Engineer: The target is a plasmid stabilization protein from the Bacteroidota/Chlorobiota group: MKLVLHSKASHELEDITEWYENKEPGLGADFILDFEISLQTIKRHPESGTPLTPNERRFSLSKFPYGIIYSLDIDGIIVFAIMHIKRKPDYWSSRKEI

The starting minibinder is: NEEEEEEIIRDIIKIIKAAFRLIRIVKRFIEVNDDPSPSLARFFKRFFRKLIKKLKKYASKHPKLREIVMKVIKELEKVFEEVIKEFEKKIKQ

Co-folded model of the target and the binder:
């Protein structure tokens, strides 16, 4: 099953990683690792995320206060956002228009 | 002093671990992300360079470890170059 990142989700990964690395050496790498492990889980078990809409789910990272927002359909998995728990829950909706 | 020296050593170890972890992460991203982007490749390169720059700075503060750390840096750079080339090759496909 294919998994791809929406360009804005990739940008969020970069921004969040840099933010954590500026706090402490190695913390950005810890964030990317948690994110990558979460993507591996989503790719293996696409139904593991909490349903948000009929086609979109949220998978919470283990060690950081973020969730991965992704869609699952016949064509595969699209990661739309890496959403902080305090962020407005539907800010990513426009990204469904790839 | 010994306390300050030990703190520098711990920071050096932290940064080395982060660099090796980044190398593994890039390899894993080749597998998990089926449409990698050029901007992400540039980001990984920039992140790696920042880690190496910081490692060199810390090594200069600890002359006894400097030679060992520089050997580790050469190995990190060699392995990172290999994995990032593989990542970039996937972008061109």

How does it sit?

Analyst: All structures and binding effects here are computed, with no experimental measurements. Binder helix 1 lays I25 and F29 against a patch including target I32, L33 and F35, while binder K14, R21 and R28 form salt bridges with target E24, D30 and E36. From helix 2, binder F43 and F47 cover target T17 and its neighbors.

Engineer: Binder F29 packs against target L13, F35, E36 and L39. Does F29->L gain or lose affinity?

Analyst: Neither; predicted affinity is conserved, and F29 stays. Leucine keeps only target E36, so the ring's other contacts seem dispensable in this setting.

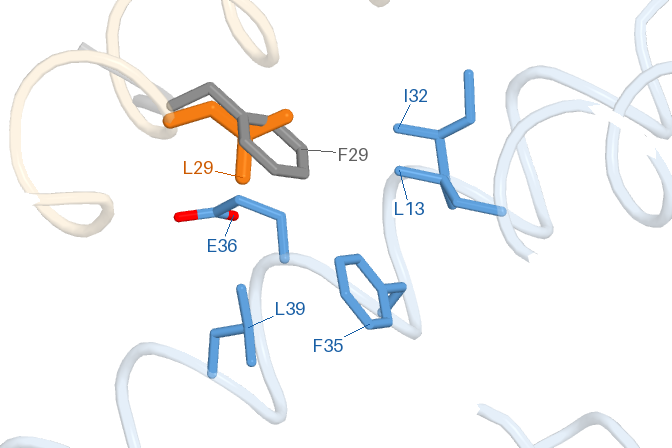
F29->L near target L13, F35, E36 and L39, with the old side chain gray, the new one orange and target residues blue. These views use one predicted model apiece and draw its polar contacts as dashes; the text follows the consensus of the predictions, so the two can differ.

Engineer: Binder I25 rests on target I32 and L33. Does I25->V make a weaker binder?

Analyst: It is predicted to be stronger, in fact, and becomes the best design so far. Valine keeps both contacts and adds target E36, while binder F44 replaces F47 against target I32. The smaller side chain may let the helices settle more comfortably.

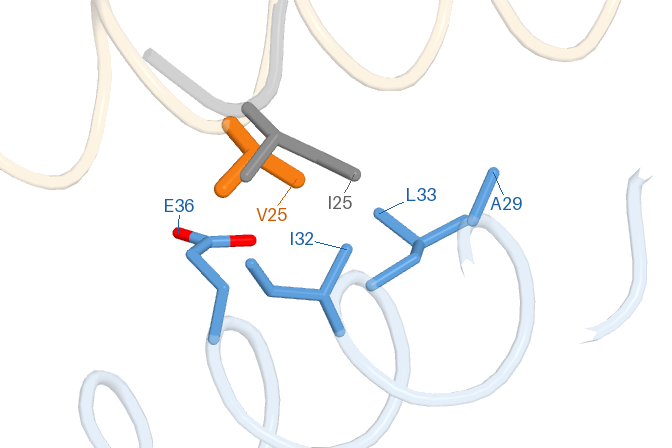
I25->V beside target A29, I32, L33 and E36.

Engineer: Binder R24 only grazes target L33. What is the impact of R24->K?

Analyst: Computed binding strength is essentially unaffected, so R24 stays. Lysine makes no lasting target contact, suggesting that this position contributes little directly.

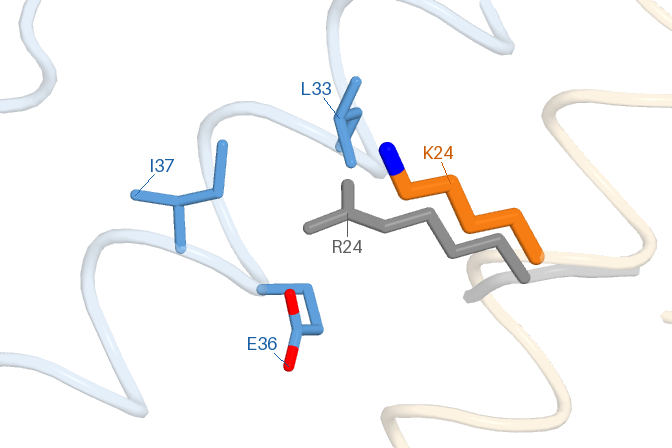
R24->K near target L33, E36 and I37.

Engineer: Take I15->H, R21->K and P36->L together. Binder I15 touches target P25, R21 lies on target A29 and L33 and pairs with D30, and binder P36 has no stable contact. Is affinity gained or lost?

Analyst: Predicted affinity rises, and all three replacements carry forward. The pose shifts: binder K21 keeps the salt bridge and packs on target G26 and D30, while binder K14 and A18 join H15 against target P25. Binder L36 makes no steady contact. A closer fit to the target's loop may explain the gain, though no single replacement can be credited.

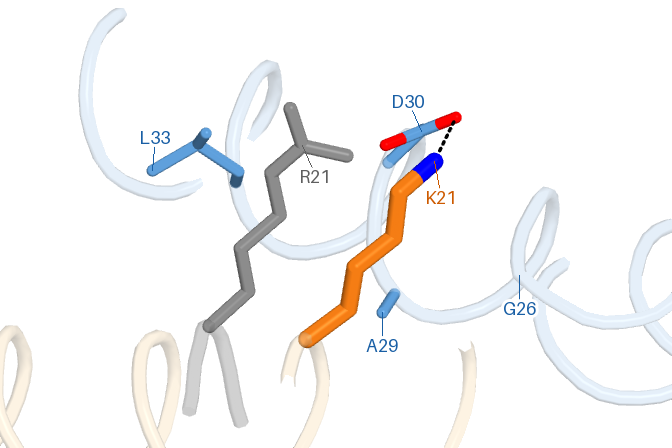
R21->K with target G26, A29, D30 and L33.

Engineer: Binder V32 leans on target Q40. Would V32->N weaken binding?

Analyst: The prediction is about equivalent, so valine stays. Asparagine also leans on target Q40, whose polar side chain apparently accepts either neighbor.

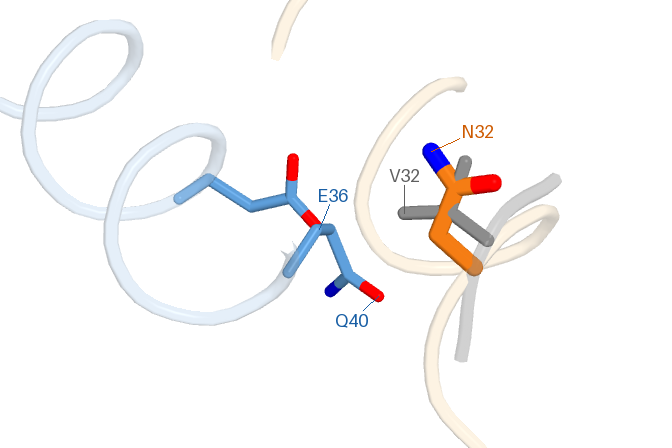
V32->N beside target E36 and Q40.

Engineer: Binder V25 now touches target A29 and I32, F43 touches target E14 and T17, and L51 brushes target E21. What do V25->L, F43->Y and L51->F do?

Analyst: Predicted binding strength falls sharply, and the candidate is dropped. Binder L25 adds target L33 and F51 packs on target E21 and P25, but Y43 loses target T17. Binder N33 also loses hydrogen bonds to target Q40 and K43. The added bulk may unseat the helices.

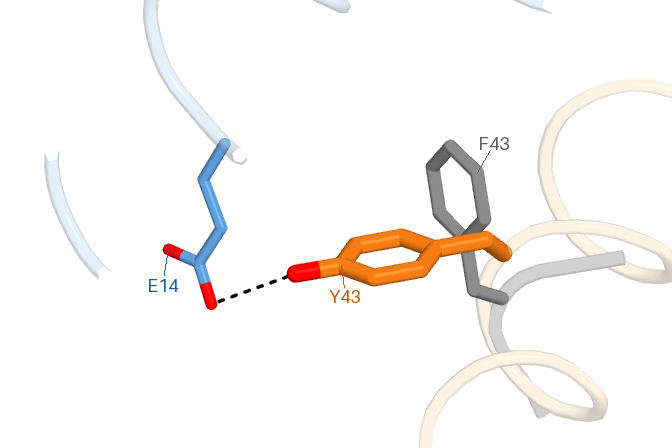
F43->Y near target E14, with the old binder overlaid on the new pose.

Engineer: Binder H15 sits on target P25, L22 skims target A29, and V25 covers target A29 and I32. Do H15->L, L22->E and V25->T gain or lose affinity?

Analyst: They lose a great deal in the prediction and are discarded. Binder L15 keeps target P25, E22 has no steady partner, and T25 touches target I32 and E36. A hydroxyl probably suits this hydrophobic patch poorly, as may a new acid near an acidic target, but the effects are not separated.

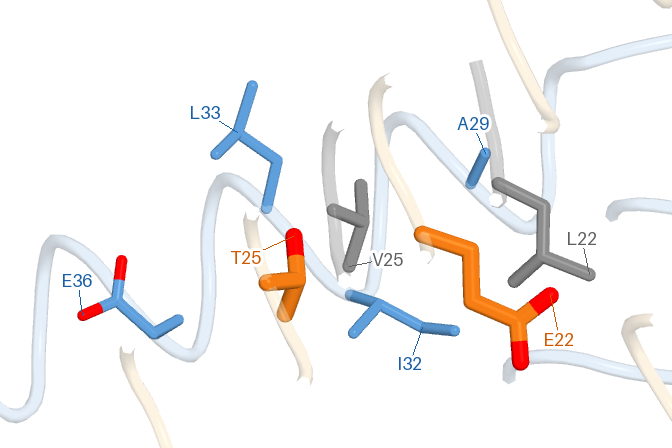
V25->T and L22->E near target A29, I32, L33 and E36.

Engineer: Binder F29 now contacts target I32 and E36, and S39 lightly touches target E14. Is a candidate with F29->L and S39->G weaker?

Analyst: Yes, it is modelled as far weaker and is set aside. Binder L29 keeps only target E36, G39 has no steady contact, and binder R46 loses its salt bridge to target E14. Glycine may loosen helix 2, or the ring at 29 may matter more since the pose shifted.

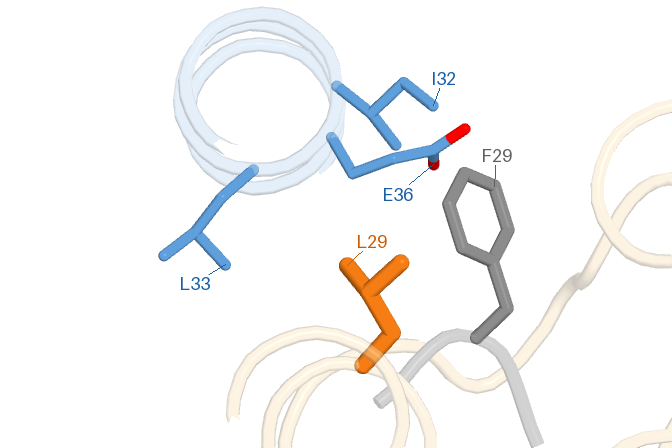
F29->L with target I32, L33 and E36.

Engineer: Binder F44 packs against target I32, and L51 just reaches target E21. What is the impact of F44->D and L51->I?

Analyst: Computed binding strength drops steeply, so neither is kept. Binder I51 still only brushes target E21, but D44 puts a negative charge near target E36, and binder R28 loses its salt bridge there. Trading hydrophobic packing for repulsion is the likely cause.

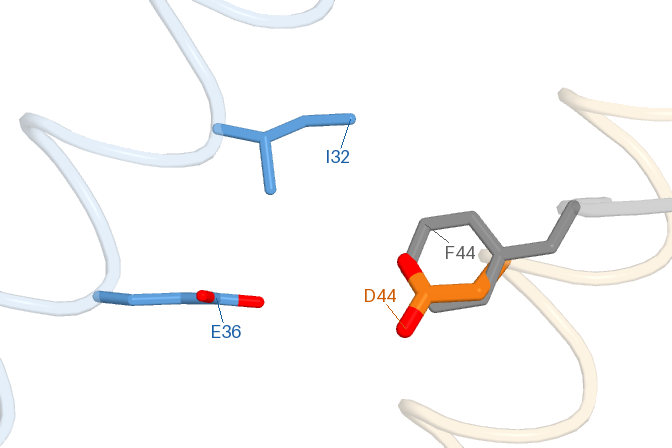
F44->D near target I32 and E36.

Engineer: Binder R28 lies along target E36 and I37 and forms that salt bridge with E36. Does R28->S gain or lose affinity?

Analyst: It loses predicted affinity, and arginine stays. Serine hydrogen-bonds to target E36 but gives up both the charge pair and the packing. A short side chain probably leaves too much of this surface uncovered.

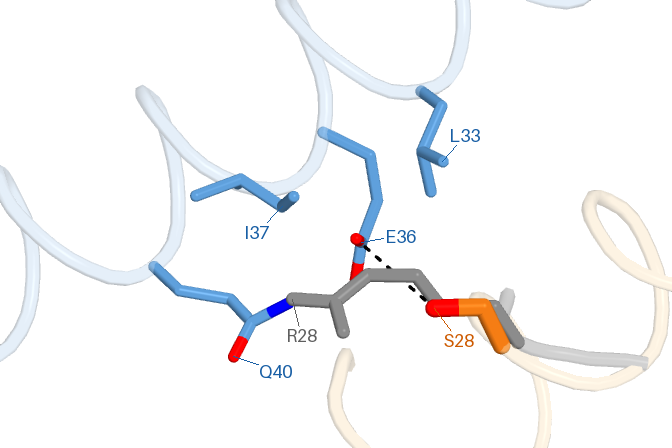
R28->S near target L33, E36, I37 and Q40.

Engineer: Binder A18 touches target P25, V25 touches target A29 and I32, and R28 touches target E36 and I37. Do A18->R, V25->A and R28->N weaken binding?

Analyst: Yes, greatly in the prediction, and they are dropped. Binder R18 forms salt bridges with target E24 and D30, but the pose shifts and binder K14 stops packing on the target's loop. Binder A25 touches target I32 and L33, while N28 packs only on target E36. The new charge pairs apparently cannot offset the displacement and smaller side chains.

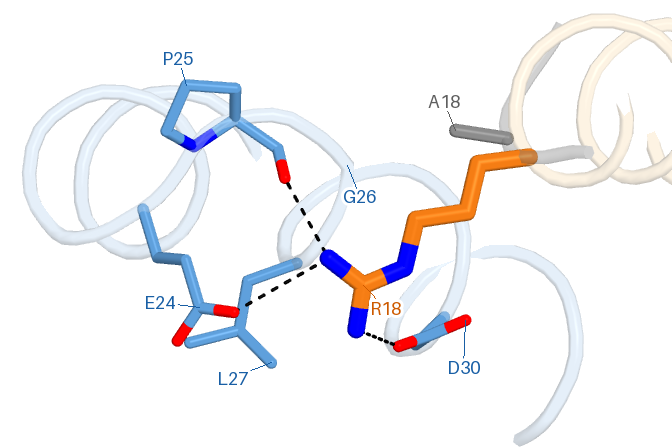
A18->R with target E24, P25, G26 and D30, with the old binder overlaid on the new pose.

Engineer: Binder V32 touches target Q40, N33 hydrogen-bonds to target E36, Q40 and K43, and I68 in helix 3 has no steady target contact. What do V32->N, N33->L and I68->L do?

Analyst: Predicted binding strength decreases greatly, and none is kept. Binder N32 picks up hydrogen bonds, L33 packs on target L3 and L5, and L68 stays off the interface. Binder K14 and A18 lose target P25. Since V32->N alone is tolerated, losing binder N33's hydrogen bonds is a plausible cause, though I68->L could contribute.

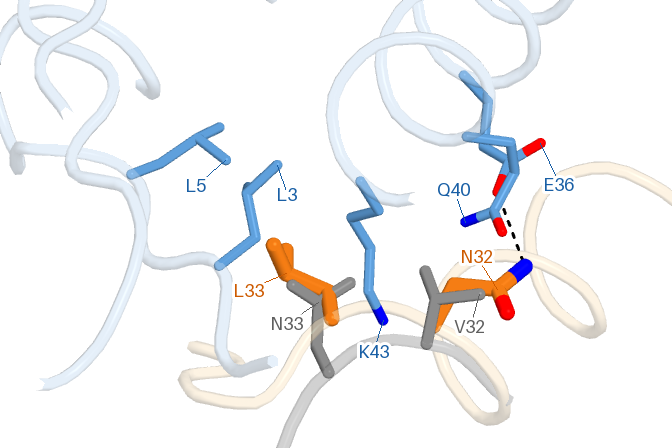
V32->N and N33->L near target L3, L5, E36, Q40 and K43, with the old binder overlaid on the new pose.

Engineer: Binder R28 pairs with target E36 and touches I37, while F47 spans target T17, E21, G28 and I32. Do R28->Y and F47->L gain or lose affinity?

Analyst: They gain predicted affinity, making this the best design so far. Binder Y28 lies across target L33, E36 and I37, L47 keeps only target E21, and binder V25 moves from target I32 to L33. Broad ring packing may outweigh the lost salt bridge, although F47->L could share the credit.

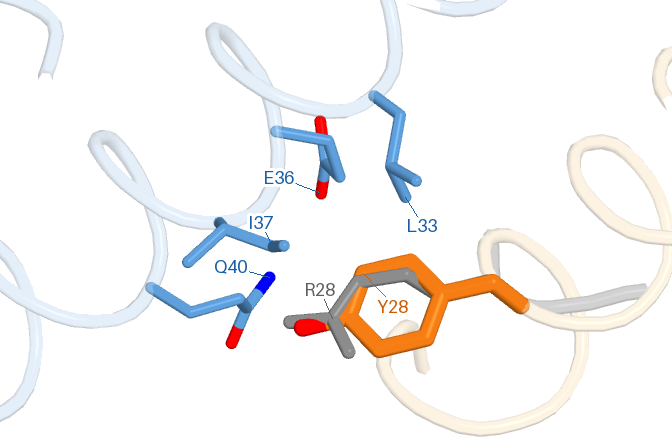
R28->Y with target L33, E36, I37 and Q40.

Engineer: Binder F43 rests on target E14 and T17. Does F43->A make a weaker binder?

Analyst: Yes, much weaker by prediction, so F43 stays. Alanine loses target T17, binder Y28 leaves target E36, and binder D35 comes near that same acid. A large side chain here probably helps seat the whole interface.

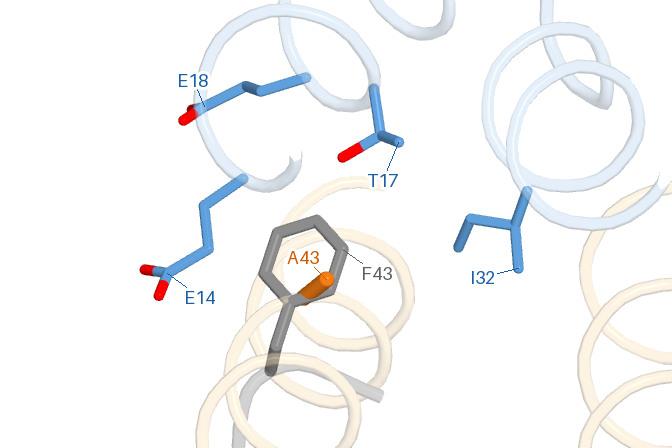
F43->A near target E14, T17, E18 and I32.

Engineer: Binder F29 touches target I32 and E36, loop residue S37 has no steady contact, and F43 covers target E14 and T17. What is the impact of F29->L, S37->G and F43->L?

Analyst: Modelled binding strength decreases, and the candidate is discarded. Binder L43 adds target L13 and I32, but L29 loses target I32, Y28 loses target E36, and G37 finds no partner. Reduced packing by helix 1 or a looser loop could be responsible.

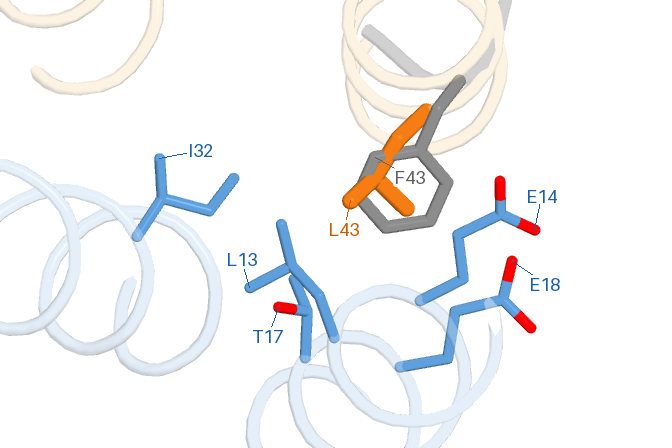
F43->L with target L13, E14, T17, E18 and I32.

Engineer: Binder A18 sits against target P25, and F43 against target E14 and T17. Do A18->P and F43->L gain or lose affinity?

Analyst: Neither; predicted affinity is about the same, so the best design so far stands. Binder P18 keeps target P25, and L43 keeps both contacts and adds target E18, although binder K14 loses its salt bridge. Leucine seems large enough to do the ring's job.

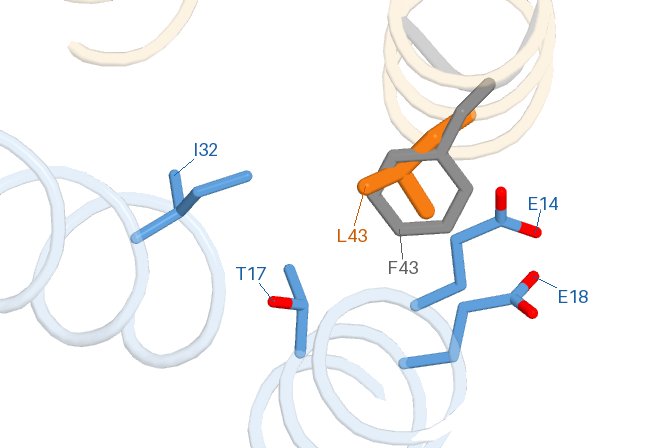
F43->L beside target E14, T17, E18 and I32.

Engineer: Which design is best overall?

Analyst: The one carrying I15->H, R21->K, I25->V, R28->Y, P36->L and F47->L. It is predicted to bind far better than the start, with a confidently modelled interface: NEEEEEEIIRDIIKHIKAAFKLIRVVKYFIEVNDDLSPSLARFFKRLFRKLIKKLKKYASKHPKLREIVMKVIKELEKVFEEVIKEFEKKIKQ

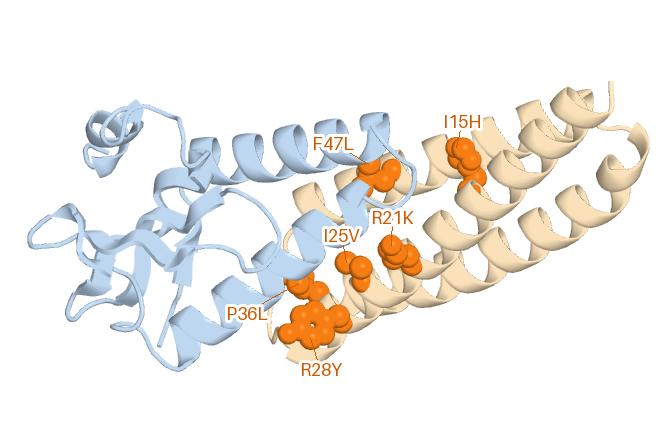
The whole final complex, with the target pale blue, the binder pale orange and side chains that differ from the start as orange spheres.

Engineer: What does this target want from a binder?

Analyst: The predictions favor a hydrophobic center on target A29, I32, L33 and I37, made from a compact valine at binder 25, a broad side chain such as tyrosine at 28, and phenylalanines at 29 and 44. Binder 43 needs a sizable nonpolar group, phenylalanine or leucine, over target E14 and T17, and leucine at 47 serves against target E21.

Around that center, they favor positive charges facing acids: binder K14 with target E24, K21 with target D30, and R46 and K50 with target E18. Binder H15 and A18 fit against target P25, and binder N33 supplies hydrogen bonds to target E36 and Q40. Binder 24 and 32 tolerate the replacements tried.

The clearest things to avoid are serine at binder 28 and alanine at 43. An acid near target E36, leucine at binder 33 and glycine at 37 or 39 also look unfavorable, though those appear only alongside other replacements.